The target is a biotin/lipoyl-containing protein from the bacterium Dokdonia, and the sequence used here may be a single domain of it. The site is a group of strands and neighbouring loops, where acidic side chains mingle with hydrophobic ones. The binder is an antibody Fv, with residues numbered sequentially along each chain. Every structure and binding effect described here is a model prediction, and none is an experimental finding.

Target sequence: MSSPNIITFKCPPGMNADDSVTVDKLTITLNQKVKKGQLLAILSSGNYEVEITAESDGIITELLIEEDQILHRNDIMWKIKTINIAN

Starting antibody: VH: QVQLVQSGAEVKKPGASVKVSCKASGYTFTYQAIHWVRQAPGQGLEWMGTIKLFTGKTNYAQKFQGRVSMTRDTSTSTVYMELSSLRYEDTAVYYCARLYGKIPSSSDGTIKEFIDYWGQGTLVTVSS VL: QSVLTQPASVSGSPGQSITISCTGTSSDVFRYNYVSWYQQHPGKAPKLMIYEFSKRPSGVSSRFSGSKSGNTASLTISGLQAEDEADYYCFSLISSTTEVFGGGTKLTVL

Predicted structure:
Amino acid sequence: MSSPNIITFKCPPGMNADDSVTVDKLTITLNQKVKKGQLLAILSSGNYEVEITAESDGIITELLIEEDQILHRNDIMWKIKTINIAN
Amino acid sequence: QVQLVQSGAEVKKPGASVKVSCKASGYTFTYQAIHWVRQAPGQGLEWMGTIKLFTGKTNYAQKFQGRVSMTRDTSTSTVYMELSSLRYEDTAVYYCARLYGKIPSSSDGTIKEFIDYWGQGTLVTVSS
Amino acid sequence: QSVLTQPASVSGSPGQSITISCTGTSSDVFRYNYVSWYQQHPGKAPKLMIYEFSKRPSGVSSRFSGSKSGNTASLTISGLQAEDEADYYCFSLISSTTEVFGGGTKLTVL
């Protein structure tokens, strides 16, 4: 049996550490259940687009961003409460 | 295995347009951006621009702004580069090149950027 | 002329070491820390040899190494072999969206 914990996801650096990062797509909503590997967002900076996926099963307990928002490194994007999912 | 397979050689007249295709296989097409790079006979490599494949957004080298268009078709895993108003100096081999990029899921990660796979090249000859 | 300057040619004998330079035209050209090096044999597509100034991808000989000092990135090839004869290009991001190749260096193995 494992205890739940809260994982905070912060905006990664752009191509330059000071560059902005844009939320090109946001696929989650507040209180949504997510599975490990599920797509959460697509971010872009410069010539890169990257997929951000869930590292664990959980529930989106805070969602602090919206699609097309411009972010910078370390901006808090969401929080996930991890859960022990029975088979 | 990753492959980038380009369309065949083309001969065009000055003032025409050319559209080169690049079909990707062996990986998830939308995960990696594609550079287009050309090389005139006996000359060096020249970056033309980049297309981000999930959204289709592009960044072009200033030299080609207004003459180049890069598009993709996600259903066929194919990228296209179209160069218009062709001149004799546009004679070159045109390469598509996969940009390797990986963003970790944490704020202390870094973006790694390099070209890990190249298409075989497409010769475009502009002659009268 | 490229923002990244390489010597047009370099040469060496089998077994020797050689260094190919890639020098930016201003003091901040490498601020993004994204220099990679590509080898191209005649009639072939380029091949990645070094990324992030000094990192070597899997499958590339340890005879290839890279470094940076100030505005200059360097590719060093030790134990020179005949098959190392090729053109070599540095490649860098020079703004948030603009990428550039160096002019290229022809390596001749004598």

In the starting design, the heavy-chain CDR-H2 loop lies against the target's Gly46 to Glu49 stretch and reaches Asp24, Lys25 and Ile42. CDR-H3 gathers around target Tyr48, while the light chain touches Met15, Asn16 and Asn47. Each mutant is made from, and compared with, the best design so far, called the parent.

Light-chain R31N, in CDR-L1, leaves predicted binding about the same. Neither arginine nor asparagine makes steady contact with the target, so the lost charge has no obvious partner to miss. Elsewhere, heavy-chain Lys52 lets go of the target's Gly46 backbone, at no apparent cost. The parent stays.

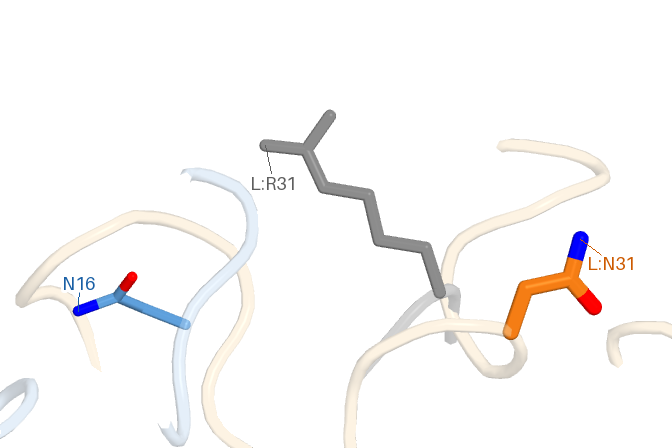
Light-chain R31N near target Asn16, with the old side chain in gray, the new one in orange and the target in blue. The close-ups each come from a single predicted structure, whose polar contacts are dashed; some don't hold up in repeat predictions, and the text doesn't count them.

Heavy-chain F54D, in CDR-H2, is predicted to diminish binding. Phe54 packs against target Lys25 and Ile42, and its backbone hydrogen-bonds to Glu49. With aspartate, the model cannot place the antibody confidently. The mutation probably hurts by removing a broad hydrophobic ring and putting a negative charge near target Glu49 and Glu51. It is dropped.

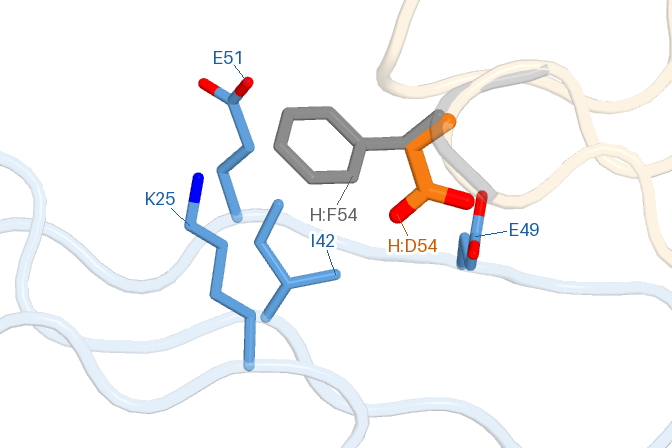
Heavy-chain F54D laid onto the parent's pose, with target Lys25, Ile42, Glu49 and Glu51.

With heavy-chain K112L, in CDR-H3, the modelled interaction barely changes. Lys112 meets target Tyr48 through a backbone hydrogen bond, whereas leucine has no steady contact. New contacts elsewhere may compensate, including a salt bridge from heavy-chain Lys57 to target Asp68. The parent keeps its lysine.

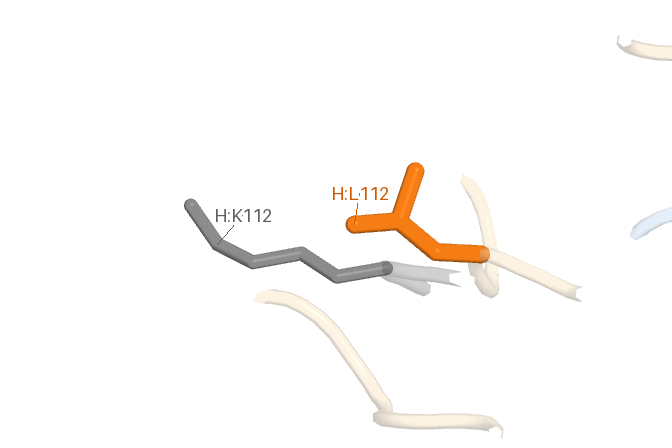
Heavy-chain K112L, with no target residue close enough to draw.

Heavy-chain I103M, also in CDR-H3, is predicted to be harmless. Isoleucine rests on target Pro12, Val50 and Ile52. The longer, more flexible methionine keeps Pro12 and Val50 and trades Ile52 for Val21, Leu43, Ser44 and Tyr48, while heavy-chain Phe54 slips off target Lys25. A wider reach brings no net gain, and isoleucine stays.

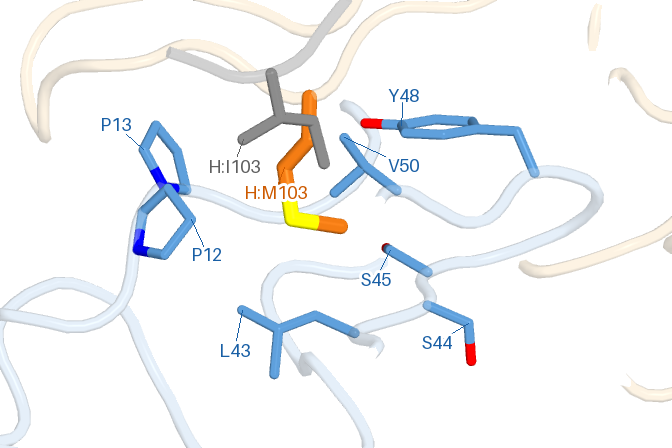
Heavy-chain I103M among target residues including Pro12, Leu43, Tyr48 and Val50.

The modelled interaction gets weaker with heavy-chain N59G. In CDR-H2, Asn59 hydrogen-bonds to the target's Gly46 backbone and to Asn47. Glycine has no side chain to do either job, which may be why the mutant has no reliable docked position. Asparagine is retained.

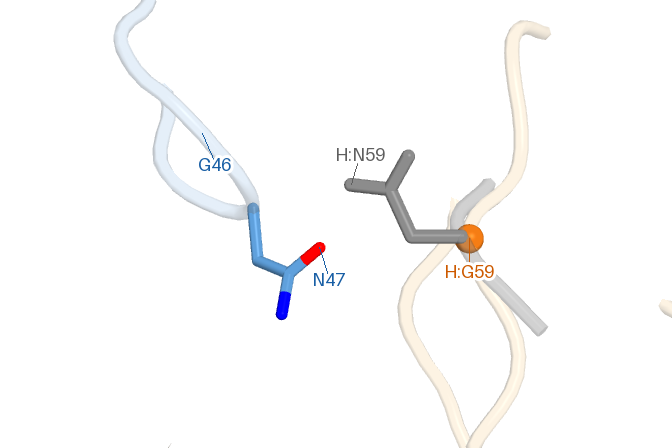
Heavy-chain N59G beside target Gly46 and Asn47.

Heavy-chain K57R makes little predicted difference. This CDR-H2 position keeps its positive charge, and neither side chain settles against the target. Nearby, heavy-chain Thr55 loses its side-chain hydrogen bond to target Glu49 without evident penalty. The parent is unchanged.

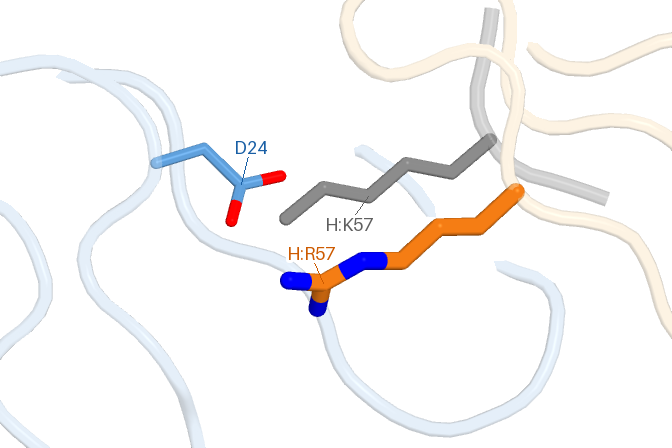
Heavy-chain K57R near target Asp24.

Heavy-chain G101S, in CDR-H3, comes out about level with the parent in predicted binding. Glycine only grazes target Tyr48, while serine packs against it and hydrogen-bonds to the Glu49 backbone. The cost of taking a hydroxyl out of water may offset those contacts. Serine is not adopted.

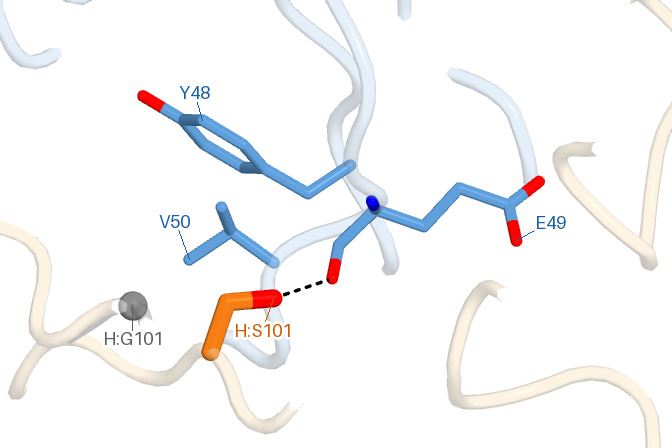
Heavy-chain G101S with target Tyr48, Glu49 and Val50.

Heavy-chain T55R, in CDR-H2, is predicted to boost binding greatly. Threonine packs on target Asp24 and hydrogen-bonds to Glu49. Arginine gives up the Glu49 bonds but keeps the packing, hydrogen-bonds to the Asp24 backbone and forms salt bridges with Asp24 and Asp68. Its long, positively charged side chain seems well matched to this acidic patch.

The mutation's effects also spread. Heavy-chain Gly101 and Ile103 now pair backbone to backbone with target Glu51 and Thr53, respectively, and the backbone of heavy-chain Tyr31 bonds to Glu51. This mutant becomes the parent.

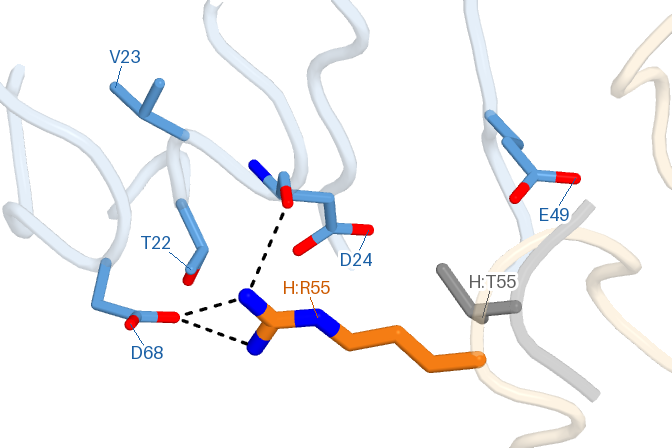
Heavy-chain T55R with target residues including Asp24, Glu49 and Asp68.

Light-chain T97V, in CDR-L3, has a roughly neutral predicted effect. The hydrogen bond to target Asn47 comes from this residue's backbone, so it survives the swap of a hydroxyl for a methyl group. The similarly shaped valine adds packing on target Gly46 without clear benefit, and threonine stays.

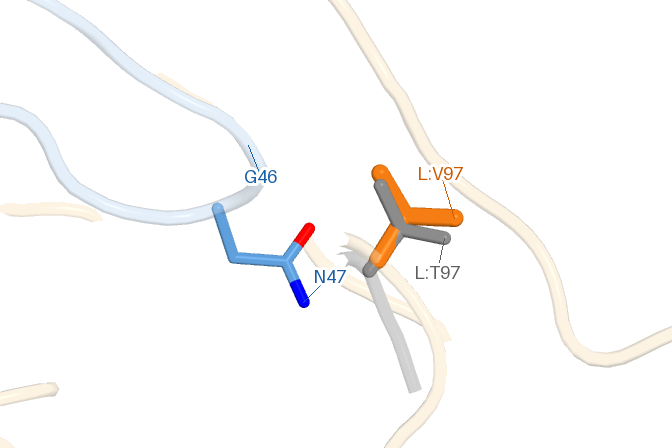
Light-chain T97V beside target Gly46 and Asn47.

Heavy-chain K52E is predicted to be very harmful. Lys52, in CDR-H2, lies against target Ser44, Asn47 and Glu49 and hydrogen-bonds to the Gly46 backbone. With glutamate, no confident arrangement of the complex emerges. A carboxylate cannot donate a hydrogen bond to a backbone carbonyl, and it would probably be repelled by Glu49. The charge reversal is discarded.

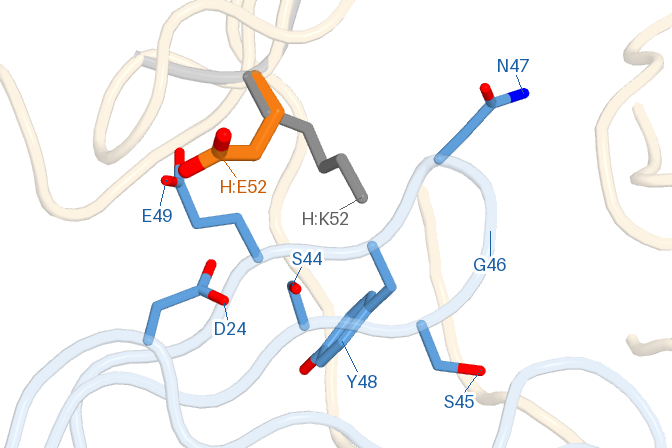
Heavy-chain K52E laid onto the parent's pose, with target Asp24 and the Ser44 to Glu49 stretch.

Next door, heavy-chain L53P makes the modelled interaction much weaker. Leu53 hydrogen-bonds to target Glu49 through its backbone, while proline hardly touches that residue. Proline lacks a backbone NH and restricts the loop's shape, either of which could explain the damage. The backbone bonds from heavy-chain Tyr31 and Ile103 to the target's Glu51 and Thr53 region vanish too. Leucine remains.

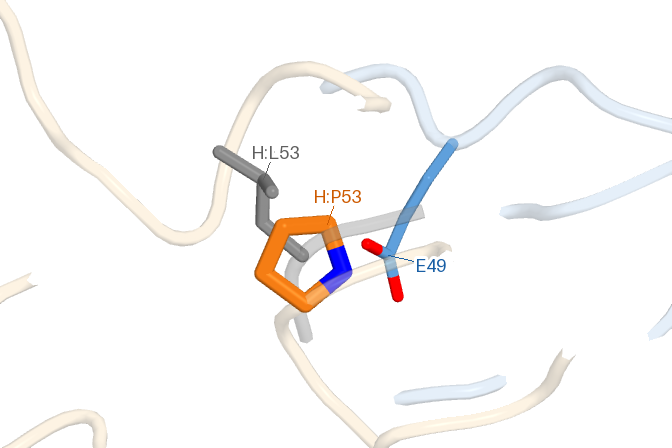
Heavy-chain L53P beside target Glu49.

Heavy-chain G101A is predicted to be helpful. In this parent, glycine pairs with the backbone of target Glu51, whereas alanine packs its methyl group against Tyr48. Heavy-chain Ile103 and Ser105 also lose their backbone pairing with the target, while heavy-chain Lys52 gains packing on Tyr48 and Pro104 on target Pro13.

Nonpolar packing appears to outweigh the lost hydrogen bonds. Serine also reached Tyr48 without helping, but it is more polar and was tried in a different parent. Alanine is carried forward.

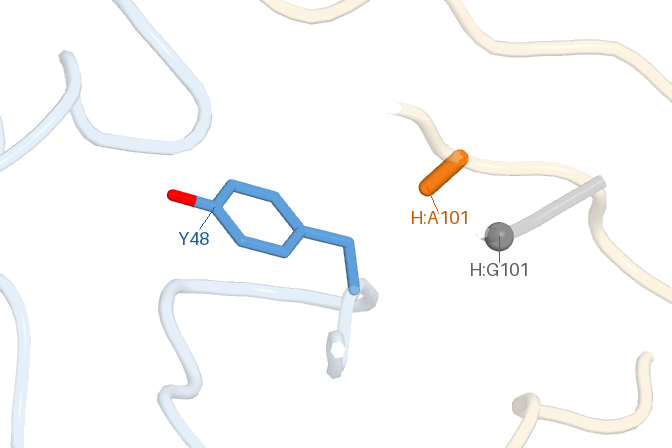
Heavy-chain G101A against target Tyr48, with the old binder laid onto the new pose.

Predicted binding holds steady with heavy-chain I103V. The smaller valine still sits on target Pro12 and touches Ile52 in place of Val50. Together with the methionine result, this suggests a patch that accepts hydrophobic side chains of several sizes. The parent keeps isoleucine.

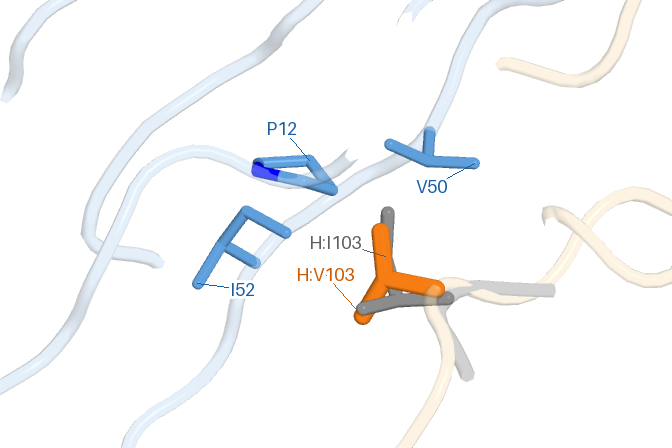
Heavy-chain I103V with target Pro12, Val50 and Ile52.

Heavy-chain K102Y, in CDR-H3, is predicted to diminish binding. Lysine has no steady partner on the target, and tyrosine merely brushes Val50. Light-chain Tyr32 gains contact with target Asn16, but heavy-chain Pro104 comes off Pro13. The ring may unsettle the loop, or the positive charge may be missed near an acidic surface. The mutation is left behind.

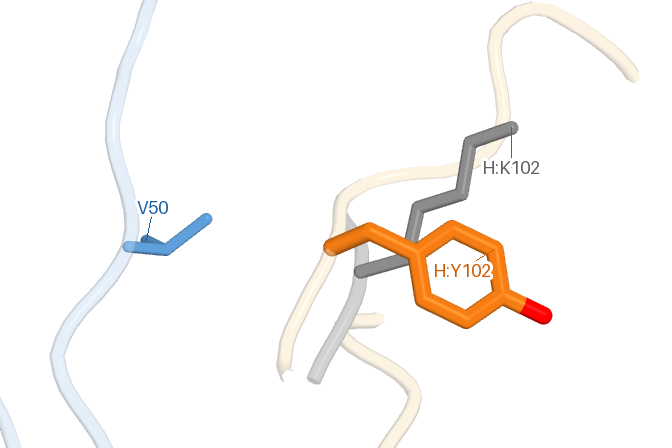
Heavy-chain K102Y near target Val50.

Light-chain R31N is tried again in the current parent, and the modelled interaction gets weaker. As before, neither residue holds a steady target contact. Heavy-chain Pro104 loses its packing on target Pro13, but the contacts do not explain how a light-chain mutation causes this. Evidently a mutation that is neutral in one parent need not be so in another, and arginine stays.

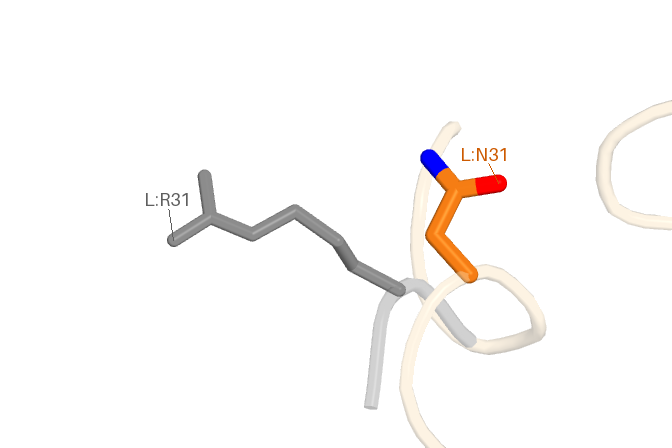
Light-chain R31N in the current parent, with no target residue close enough to draw.

With heavy-chain A101V, the modelled interaction gets stronger. Both residues pack on target Tyr48, so the partner is unchanged. Valine's branched, nonpolar side chain plausibly covers the ring better than alanine's methyl, and it may also steady the loop. This mutant becomes the parent.

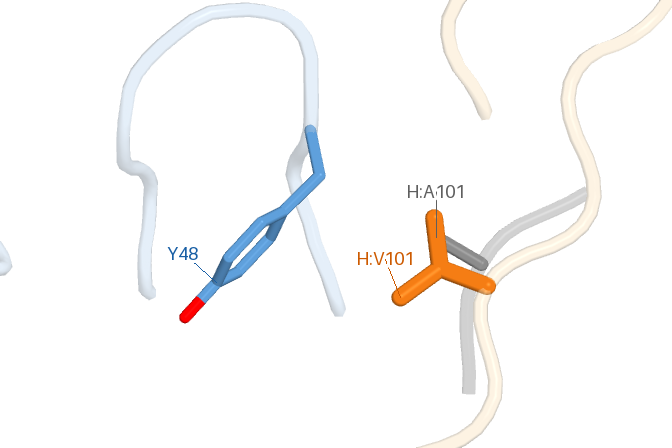
Heavy-chain A101V against target Tyr48.

Heavy-chain Y31H, in CDR-H1, is predicted to be harmful. Tyrosine packs against target Ile42 and Glu51. The smaller, more polar histidine stays on Glu51 and hydrogen-bonds to it, but no longer reaches Ile42, and heavy-chain Thr30 loses contact with Glu51. The new bond apparently fails to repay the lost packing, so tyrosine is kept.

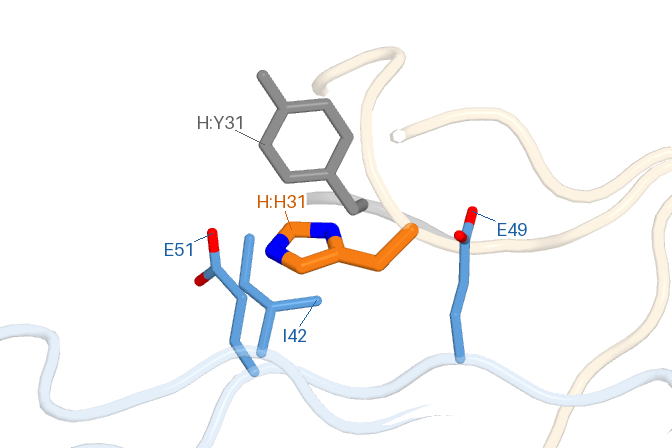
Heavy-chain Y31H with target Ile42, Glu49 and Glu51.

The best design overall carries heavy-chain T55R and G101V, the latter reached by way of alanine. It is predicted to bind far more strongly than the starting antibody, with a confidently modelled interface.

Final antibody: VH: QVQLVQSGAEVKKPGASVKVSCKASGYTFTYQAIHWVRQAPGQGLEWMGTIKLFRGKTNYAQKFQGRVSMTRDTSTSTVYMELSSLRYEDTAVYYCARLYVKIPSSSDGTIKEFIDYWGQGTLVTVSS VL: QSVLTQPASVSGSPGQSITISCTGTSSDVFRYNYVSWYQQHPGKAPKLMIYEFSKRPSGVSSRFSGSKSGNTASLTISGLQAEDEADYYCFSLISSTTEVFGGGTKLTVL

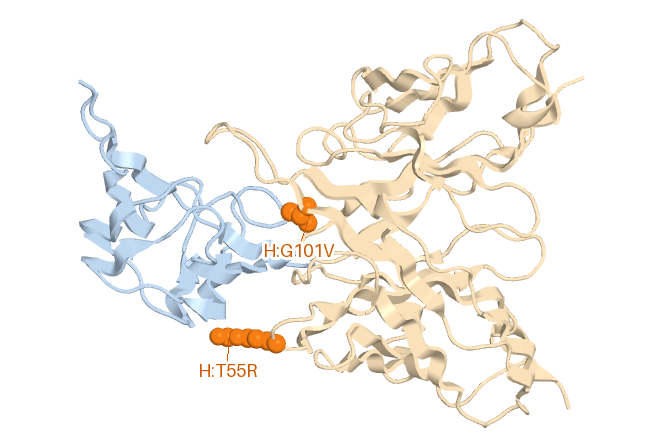
The final complex, with the target in pale blue, the antibody in pale orange and side chains that differ from the start as orange spheres.

The predictions favor a binder that meets this target's acidic residues with well-placed positive charge. In CDR-H2, that means arginine at heavy-chain position 55, reaching target Asp24 and Asp68, and lysine at 52, lying along Glu49 and bonding to the Gly46 backbone. The same loop does well with a backbone at 53 that can bond to Glu49, and with asparagine at 59 for Gly46 and Asn47.

They also favor nonpolar cover around those polar contacts. Heavy-chain Tyr31 and Phe54 lay aromatic rings on target Ile42, and position 101 prefers a compact hydrophobic side chain against Tyr48, with valine the best of those tried. Position 103 accepts isoleucine, methionine or valine near target Pro12.

The mutations to avoid, by these predictions, are acidic residues at heavy-chain 52 or 54, proline at 53, glycine at 59 and histidine at 31. Heavy-chain Lys102 and light-chain Arg31 are also safer left alone, even though neither holds the target directly.